Mutating an antibody Fv against an Apibacter DUF433 domain-containing protein

The target is a DUF433 domain-containing protein from Apibacter: MNIKIKEEYISTIIGYNGSALPLGKRNNEELIILAEIAHNSNSEMLKNFFEEFPSIEEIKEFKAQDFIQKVKNVRSTKKKSQS

The starting Fv, with its heavy (HC) and light (LC) chains each numbered sequentially: VH: QVQLVQSGAEVKKPGSSVKVSCKASGGTFSGYSIGWVRQAPGQGLEWVGSVSVPLGLTNYARKFQGRVTITADKSSNIAYMELTSLRFEDTAVYYCARGKSDFFIPKGKRPSFYFDVWGQGTTVTVSS VL: QSALTQPPSASGSPGQSVTISCTGTYNDLKDLYGVSWYQQHAGKVPKLMIFEVSKRPSGVPDRFSGSKSGNTASLTVSGLQAEDEADYYCSSLVLSTARLVFGGGTKLTVL

This is the structural model for those sequences.
Amino acid sequence: MNIKIKEEYISTIIGYNGSALPLGKRNNEELIILAEIAHNSNSEMLKNFFEEFPSIEEIKEFKAQDFIQKVKNVRSTKKKSQS
Amino acid sequence: QVQLVQSGAEVKKPGSSVKVSCKASGGTFSGYSIGWVRQAPGQGLEWVGSVSVPLGLTNYARKFQGRVTITADKSSNIAYMELTSLRFEDTAVYYCARGKSDFFIPKGKRPSFYFDVWGQGTTVTVSS
Amino acid sequence: QSALTQPPSASGSPGQSVTISCTGTYNDLKDLYGVSWYQQHAGKVPKLMIFEVSKRPSGVPDRFSGSKSGNTASLTVSGLQAEDEADYYCSSLVLSTARLVFGGGTKLTVL
């Protein structure tokens, strides 16, 4: 799943998750955090930044995929001789 | 003529928690941010954190991350700061302040954030 | 190791001008964003004097002015008066952390 910000907001700066980056420079993990905040606060302003605002179910699926990828990345960074 | 009125002084033991309130009168928090700034005796101003009321977003100073919770209730015009696991060095006057910022920053503009209205301060003393 | 460095003190005689500096010490403060200045008299709450580098709130006299060059912002108080004796704090937003930071403060004495 690929989270997209509306074109008119890619340069919009919002401070959250320990940084104040333009939305177009945020990775998918950070955009999912923003979507979670929007759900929890029921903020129509935050929801309006997304081309297609992700459902709670889509957020859960993304987080499951992200956890799996992080487990793979940790194993690959243990610095092994190439097999 | 917006005024911010804070709750009264607190004396707390180490390891306990404190929750300070900040009520707007003569105006509202909606459309603004509420920040908390503390000042230890004889020391300077230190930003603790802020909440953007329109966006529902919070930001905390690194040293308070995990120990502080800042909230705002639009309907009552009351904001709160709760600080847990209190230490002797948390002894300070805690100010709430109304913040102004650009929530939507066009390409090429620079963000800003500043406090235009300040509460009277709440003294929190941590002692055994 | 304050992120914003101010001189601890400054002084001037009535009618003179004094300038207080505020310098970013970290890489992500090389171009200060939206610098503001606060005045605090002894025992009083802070008061906003300058915002967005050089703008004055309503009710702040025009003898208070702000400017910035690179990683250094300046507050200039011209026509110094006795009531200007106070502590002055700069603040700036750190974009890389979404933090607001204050300088260590400058005690301004009117001689």
């Amino acid at each position: 799943m690929n989270i997209k910000i509306k074109e008119e907001y890619i340069s919009t700066i919002i401070g959250y998750n320990g940084s104040a980056l333009p939305l177009g420079k945020r990775n998918n993990e950070e955009l999912i955090i923003l979507a979670e905040i929007a759900h929890n606060s029921n903020s129509e302003m935050l929801k309006n930044f997304f081309e297609e605002f992700p459902s709670i179910e889509e957020i859960k699926e993304f987080k499951a995929q992200d956890f799996i990828q992080k487990v793979k990345n940790v194993r690959s960074t243990k610095k092994k001789s190439q097999s | 003529q917006v005024q911010l009125v804070q709750s009264g002084a607190e004396v707390k033991k180490p390891g306990s928690s404190v929750k300070v309130s900040c009520k707007a009168s003569g105006g509202t928090f909606s459309g603004y941010s509420i920040g908390w700034v503390r000042q230890a005796p004889g020391q300077g101003l230190e930003w603790v954190g802020s909440v953007s009321v329109p966006l529902g977003l919070t930001n905390y100073a690194r040293k308070f991350q995990g120990r502080v919770t800042i909230t705002a209730d639009k309907s009552s015009n009351i904001a709160y700061m709760e600080l847990t696991s209190l230490r002797f060095e948390d002894t300070a006057v805690y100010y709430c302040a109304r913040g102004k910022s650009d929530f939507f920053i066009p390409k090429g503009k620079r963000p800003s954030f500043y406090f235009d209205v300040w509460g009277q301060g709440t003294t929190v003393t941590v002692s055994s | 190791q304050s992120a914003l460095t101010q001189p601890p003190s400054a002084s001037g005689s009535p009618g003179q001008s004094v300038t207080i500096s505020c310098t970013g010490t970290y890489n992500d403060l090389k171009d200060l964003y939206g610098v503001s200045w606060y005045q605090q008299h002894a025992g009083k709450v802070p008061k906003l004097m300058i915002f967005e580098v050089s703008k004055r709130p309503s009710g702040v006299p025009d003898r208070f002015s702000g400017s910035k060059s690179g990683n250094t912002a300046s507050l200039t108080v011209s026509g110094l008066q006795a009531e200007d004796e106070a502590d002055y704090y700069c603040s700036s937003l750190v974009l890389s952390t979404a933090r607001l930071v204050f300088g260590g403060g400058t005690k301004l004495t009117v001689l």

The structures and binding effects described here, however plausible, are predictions rather than measurements.

The first design puts histidine in place of HC Asn59 and tyrosines in place of LC Leu95 and Ala98. The asparagine hydrogen-bonds to the target's Gly15 backbone, the leucine packs and pairs backbones with Ala20, and the alanine lies against Gly15, Ser19 and Ala20. The modelled interface deteriorates sharply. No reliable pose emerges, perhaps because these rings together crowd the target's strands.

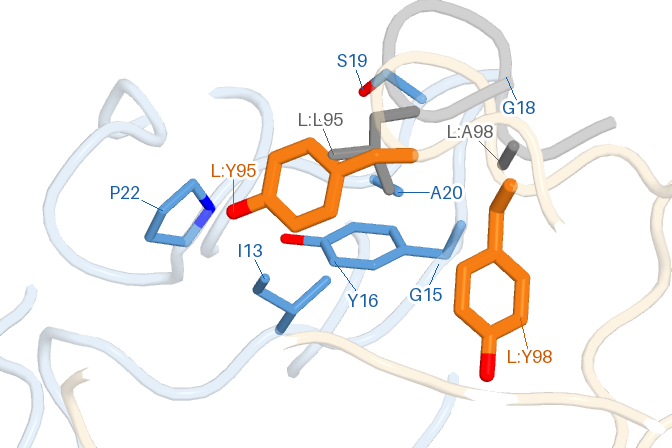
Tyrosines (orange) in place of LC Leu95 and Ala98 (gray), with target Gly15, Ser19 and Ala20 (blue). These views use one predicted model apiece and draw its polar contacts as dashes; only those that persist from model to model count as bonds in the text.

The next design has valine in place of HC Leu55, leucine in place of HC Asn59 and lysine in place of HC Phe104. The old residues touch target Met45 and Leu46, Gly15, and Tyr9, Thr12 and Phe49, respectively. The modelled interface deteriorates, leaving the pose uncertain. Leucine has no hydrogen-bonding side chain, and lysine probably suits the largely nonpolar patch poorly.

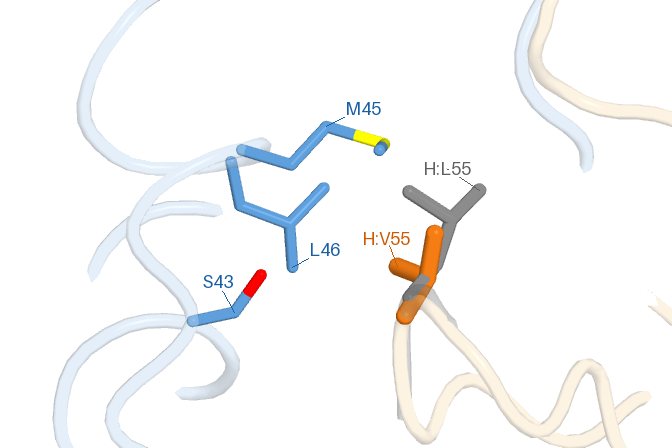
Valine in place of HC Leu55, overlaid on the earlier pose near target Met45 and Leu46.

Alanines go in place of LC Leu95, which rests on target Ala20, and LC Ser96, which grazes Gly18 and Ser19. Relative to the start, the modelled interface deteriorates. Lost packing is a possible cause, but there is no dependable pose to check.

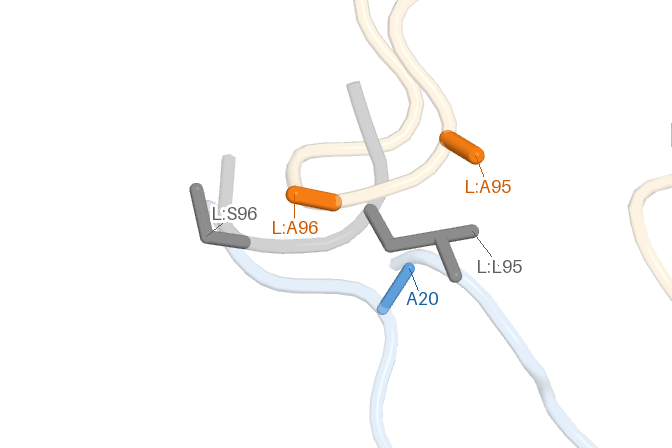
Alanines in place of LC Leu95 and Ser96, beside target Ala20.

Next come lysine in place of HC Gly31, which has no lasting target contact, and proline in place of HC Lys107, which leans on target Ser11. The modelled interface improves, making this the running best. Proline keeps that contact, and the new lysine finds no steady partner. The contacts do not explain the gain, though proline may stiffen CDR-H3.

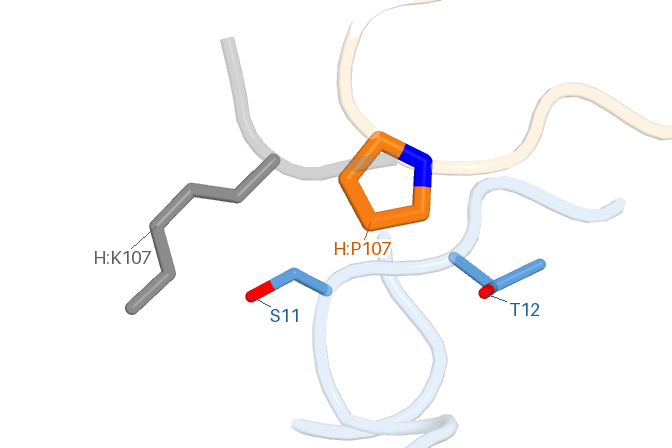
Proline in place of HC Lys107, beside target Ser11 and Thr12.

On that background, leucines go in place of HC Pro54, which brushes target Ser43 and Met45, and HC Asn59, bonded to Gly15. A large deterioration of the modelled interface follows, with no settled pose. Removing the amide's hydrogen bond or loosening CDR-H2 could be responsible.

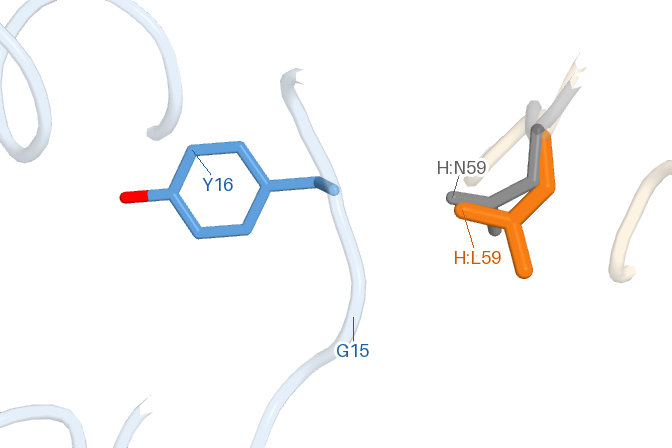
Leucine in place of HC Asn59, overlaid on the earlier pose near target Gly15 and Tyr16.

Another design has phenylalanine in place of HC Leu55, leucine in place of HC Gly56 and arginine in place of HC Phe104. In the running best, HC Leu55 covers target Met45 and Leu46 while its backbone bonds to Ser43, the glycine skims Ile37 and Ser41, and HC Phe104 meets Thr12, Ile14 and Phe49. The modelled interface deteriorates severely. The pose is unresolved, but bulk beside the helices and charge against nonpolar residues are plausible liabilities.

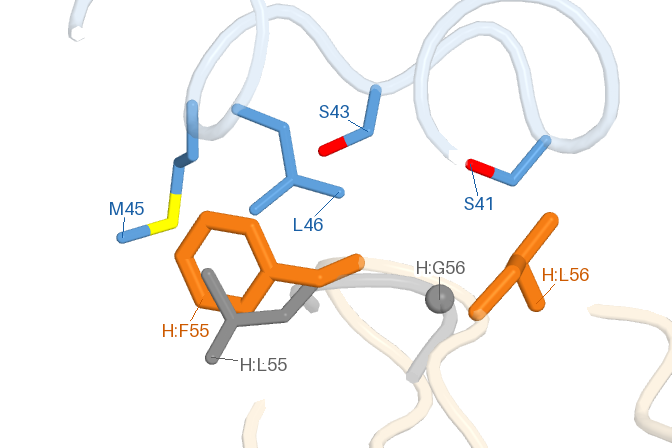
Phenylalanine and leucine in place of HC Leu55 and Gly56, overlaid on the earlier pose near target Ser41, Met45 and Leu46.

Glutamate in place of HC Pro54 comes with isoleucine in place of HC Phe104 and threonine in place of HC Pro107. The originals respectively graze target Ser43 and Met45, cover Thr12, Ile14 and Phe49, and rest on Ser11. The modelled interface deteriorates markedly. Isoleucine keeps Ile14 and Phe49 but loses Thr12, threonine hardly reaches Ser11, and glutamate only brushes Ser43. HC Leu57 also leaves Ile37 and HC Phe103 stops packing against Gly15, suggesting a general loosening.

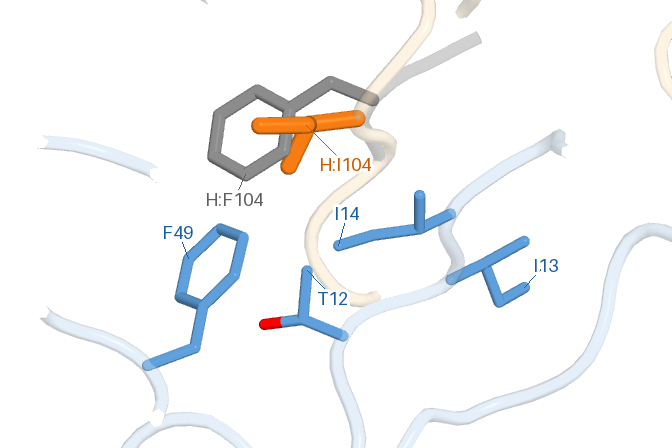
Isoleucine in place of HC Phe104, with target Thr12, Ile14 and Phe49.

Valine in place of HC Leu55, over target Met45 and Leu46, now accompanies isoleucine in place of LC Thr97 and tyrosine in place of LC Arg99, both at the fringe of Gly18. Here the modelled interface deteriorates greatly. Without a credible pose, valine's shorter reach cannot be separated from the CDR-L3 changes.

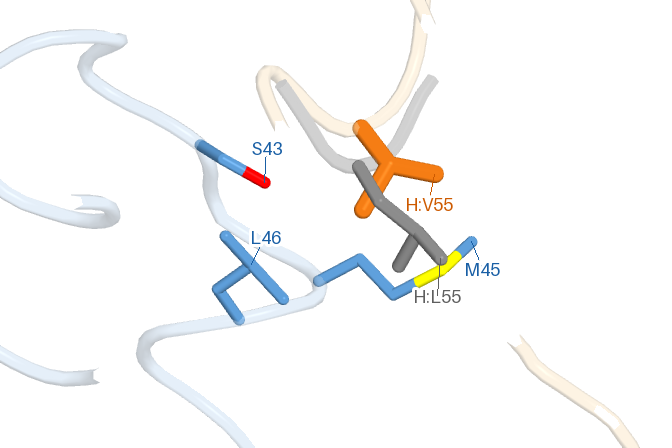
Valine in place of HC Leu55, with target Ser43, Met45 and Leu46.

Within CDR-H2, valine goes in place of HC Pro54 and serines in place of HC Leu55 and Gly56. The leucine sits on target Met45 and Leu46, while its neighbours touch that helical region only lightly. The modelled interface deteriorates steeply and the pose becomes unclear, plausibly because serine cannot replace the hydrophobic cover.

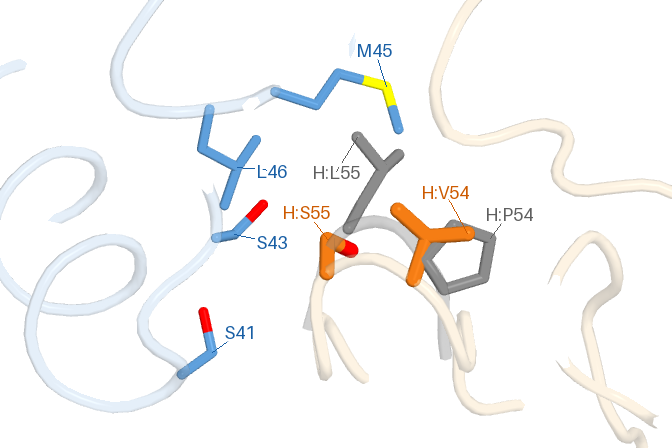
Valine and serine in place of HC Pro54 and Leu55, near target Ser43, Met45 and Leu46.

The following design puts valines in place of HC Ile34 and Phe104, and tyrosine in place of LC Ala98. The isoleucine has no stable target contact, the phenylalanine meets target Thr12, Ile14 and Phe49, and the alanine touches Gly15. The modelled interface improves, and all three mutations enter the running best. HC Val34 stays off the target and HC Val104 retains only Ile14, but LC Tyr98 spans Ile13, Gly15 and Ala20. HC Thr58 and Asn59 gain hydrogen bonds to the backbones of target Asn17 and Gly18, and the HC Leu55 backbone switches from Ser43 to Ser41, while HC Phe103 and Ile105 lose packing. Tyrosine's broad coverage of the strands may outweigh the losses, though no mutation is isolated. Its failure in the first design evidently depends on context.

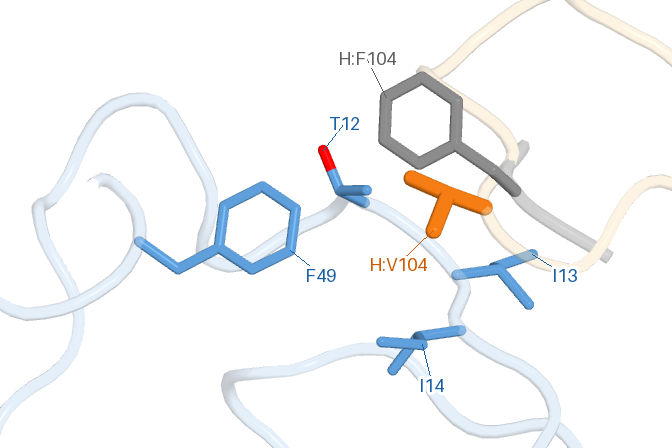
Valine in place of HC Phe104, with target Thr12, Ile14 and Phe49.

Glutamine then goes in place of HC Asn59, now bonded to the target's Gly18 backbone. With it come asparagine in place of HC Asp102 and valine in place of LC Leu29, both sites without persistent target contact. The result is an improved modelled interface and a new running best. Only the glutamine engages the target, lying along Gly15, Tyr16 and Gly18 and bonding to the Gly18 and Ser19 backbones. LC Thr97 settles onto Ser19, although HC Thr58 loses its Asn17 bond. The extra methylene probably positions the amide better, but the other mutations may contribute.

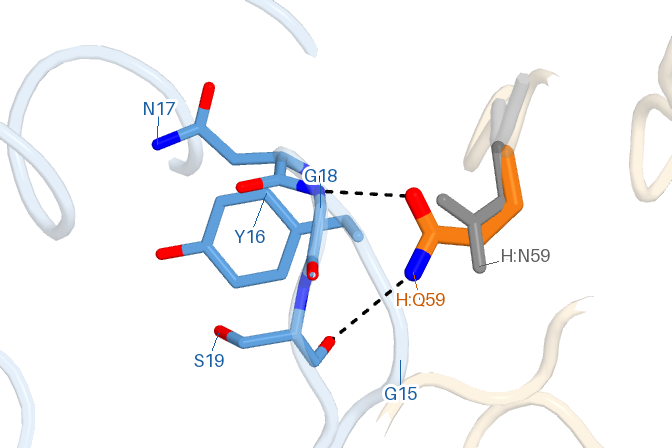
Glutamine in place of HC Asn59, with target Gly15 through Ser19.

Lysine in place of HC Leu55, isoleucine in place of HC Gln59 and valine in place of LC Leu95 come next. These alter the packing on target Met45 and Leu46, the bonds to Gly18 and Ser19, and a now faint touch on Ala20. The modelled interface deteriorates drastically, with no trustworthy pose. Likely costs are a charge on the hydrophobic patch and the missing amide.

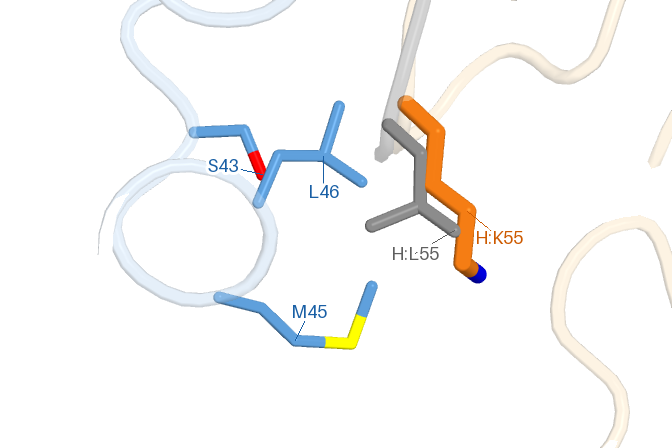
Lysine in place of HC Leu55, with target Ser43, Met45 and Leu46.

Isoleucine goes in place of HC Leu57, which nestles among target Ile14, Tyr16, Ile37 and Leu46. It comes with leucine in place of HC Phe103, backbone-paired with Gly15, and asparagine in place of LC Leu95, near Ala20. The modelled interface deteriorates. Isoleucine holds only Leu46, the other new residues make glancing contacts, and HC Gln59 loses Tyr16 and Gly18, although HC Val104 gains Phe49. Branching closer to the backbone seems to fit HC position 57 less well.

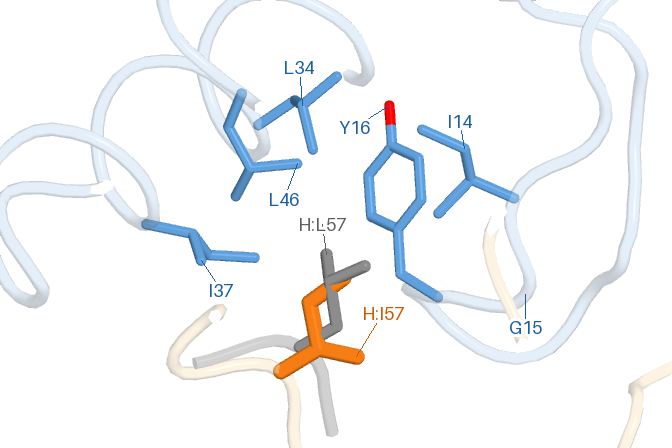
Isoleucine in place of HC Leu57, among target Ile14, Tyr16, Ile37 and Leu46.

Another design pairs isoleucine in place of HC Val104, on target Ile14, with aspartate in place of LC Ser96, backbone-paired with Ala20. This brings a deterioration of the modelled interface. Isoleucine adds Met45 and Phe49, and HC Ile105 regains packing on Ile13. However, aspartate loses the Ala20 bond, LC Thr97 leaves Gly18 and Ser19, and LC Tyr98 leaves Ile13. The loosening of CDR-L3 apparently outweighs the added packing.

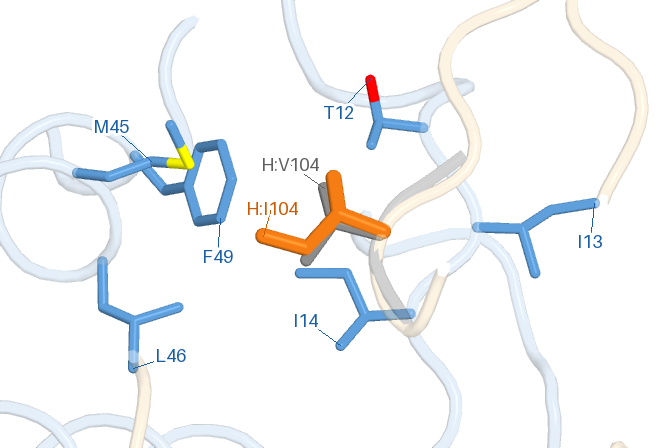
Isoleucine in place of HC Val104, with target Ile14, Met45 and Phe49.

Leucine in place of HC Ile105, whose backbone pairs with target Ile13, joins aspartate in place of LC Leu95 and glycine in place of LC Arg99, which skim Ala20 and Gly18 respectively. The modelled interface deteriorates heavily. No firm pose shows why, though altered loop shapes could disturb the backbone pairing.

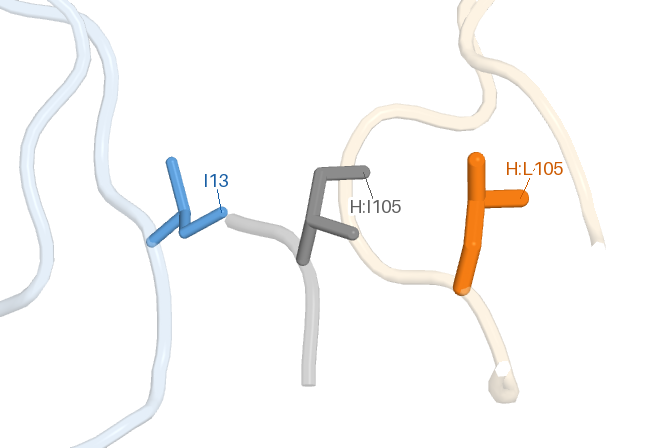
Leucine in place of HC Ile105, overlaid on the earlier pose beside target Ile13.

Threonine goes in place of HC Gly56, close to target Ile37 and Ser41, and phenylalanine in place of LC Tyr98, across Ile13, Gly15 and Ala20. The modelled interface deteriorates sharply. Threonine presses on Ser41, which loses its bond to HC Leu55, while phenylalanine keeps only Gly15 and LC Thr97 leaves Gly18. Crowding at the glycine site, the missing hydroxyl, or both may be responsible.

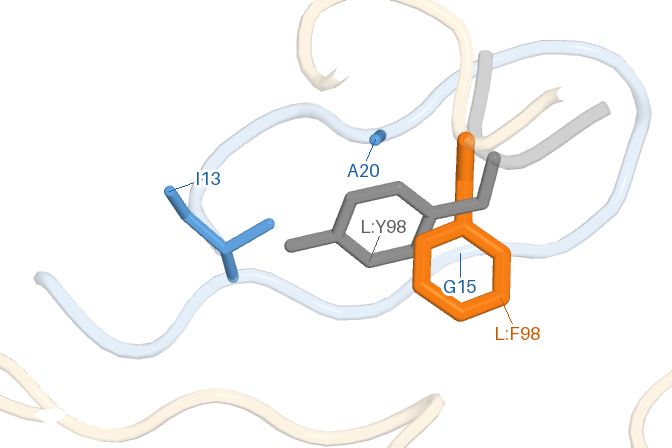
Phenylalanine in place of LC Tyr98, with target Ile13, Gly15 and Ala20.

Valine in place of HC Leu55 is combined with histidine in place of HC Gln59 and leucine in place of HC Phe103. The originals respectively cover target Met45 and Leu46, bond to Gly18 and Ser19, and pair with Gly15. The modelled interface deteriorates, and the pose shifts. Valine keeps Leu46 but loses Met45, its backbone bonding to Ser43, while histidine finds no steady contact and the backbone pairings with Gly15 and Ala20 disappear. HC Leu57 also leaves Ile14 and Tyr16, and fresh packing on Phe49, Ile13 and Ala20 seemingly cannot compensate.

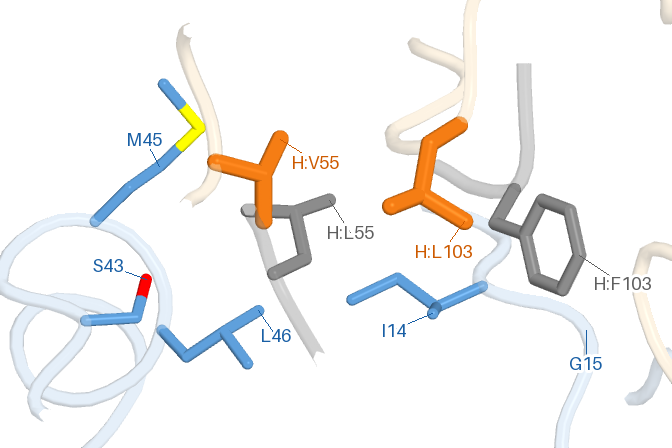
Valine and leucine in place of HC Leu55 and Phe103, with target Ile14, Gly15, Met45 and Leu46.

The best design overall, with a modelled interface greatly improved over the start, carries HC Lys31, Val34, Gln59, Asn102, Val104 and Pro107, plus LC Val29 and Tyr98: VH: QVQLVQSGAEVKKPGSSVKVSCKASGGTFSKYSVGWVRQAPGQGLEWVGSVSVPLGLTQYARKFQGRVTITADKSSNIAYMELTSLRFEDTAVYYCARGKSNFVIPPGKRPSFYFDVWGQGTTVTVSS VL: QSALTQPPSASGSPGQSVTISCTGTYNDVKDLYGVSWYQQHAGKVPKLMIFEVSKRPSGVPDRFSGSKSGNTASLTVSGLQAEDEADYYCSSLVLSTYRLVFGGGTKLTVL

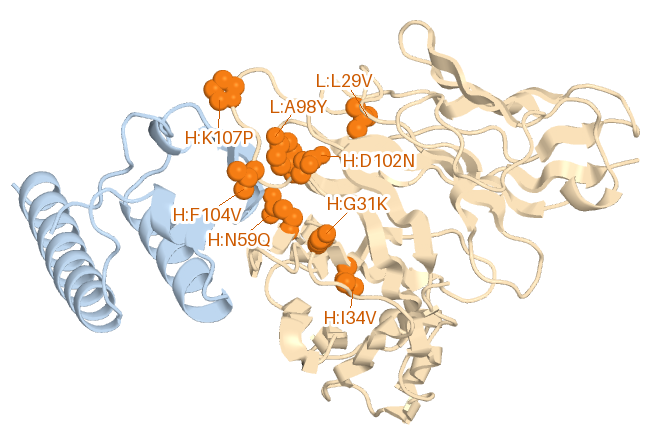
The final complex, with the target pale blue, the binder pale orange and mutated side chains as orange spheres.

The predictions favor a binder that hydrogen-bonds along the target's backbone from Ile13 to Ala20 and covers the neighbouring hydrophobic surface. HC Ile105, HC Phe103 and LC Ser96 pair backbones with target Ile13, Gly15 and Ala20, respectively. A long amide at HC 59 reaches Gly18 and Ser19, and tyrosine at LC 98 lies across the strands. Leucine at HC 55 covers Met45 and Leu46, leucine at HC 57 bridges strand and helices, and framework HC Lys74 bonds to the Ser41 backbone. A compact hydrophobic residue suffices at HC 104, with glycine at HC 56 and proline at HC 107 worth keeping.

Since the mutations always come in groups, the warnings are tentative. The predictions disfavor charge at HC 55 or 104, swapping either CDR-H2 leucine for a beta-branched residue, bulk at HC 56, losing the amide at HC 59, and extra packing that comes at the expense of backbone hydrogen bonds.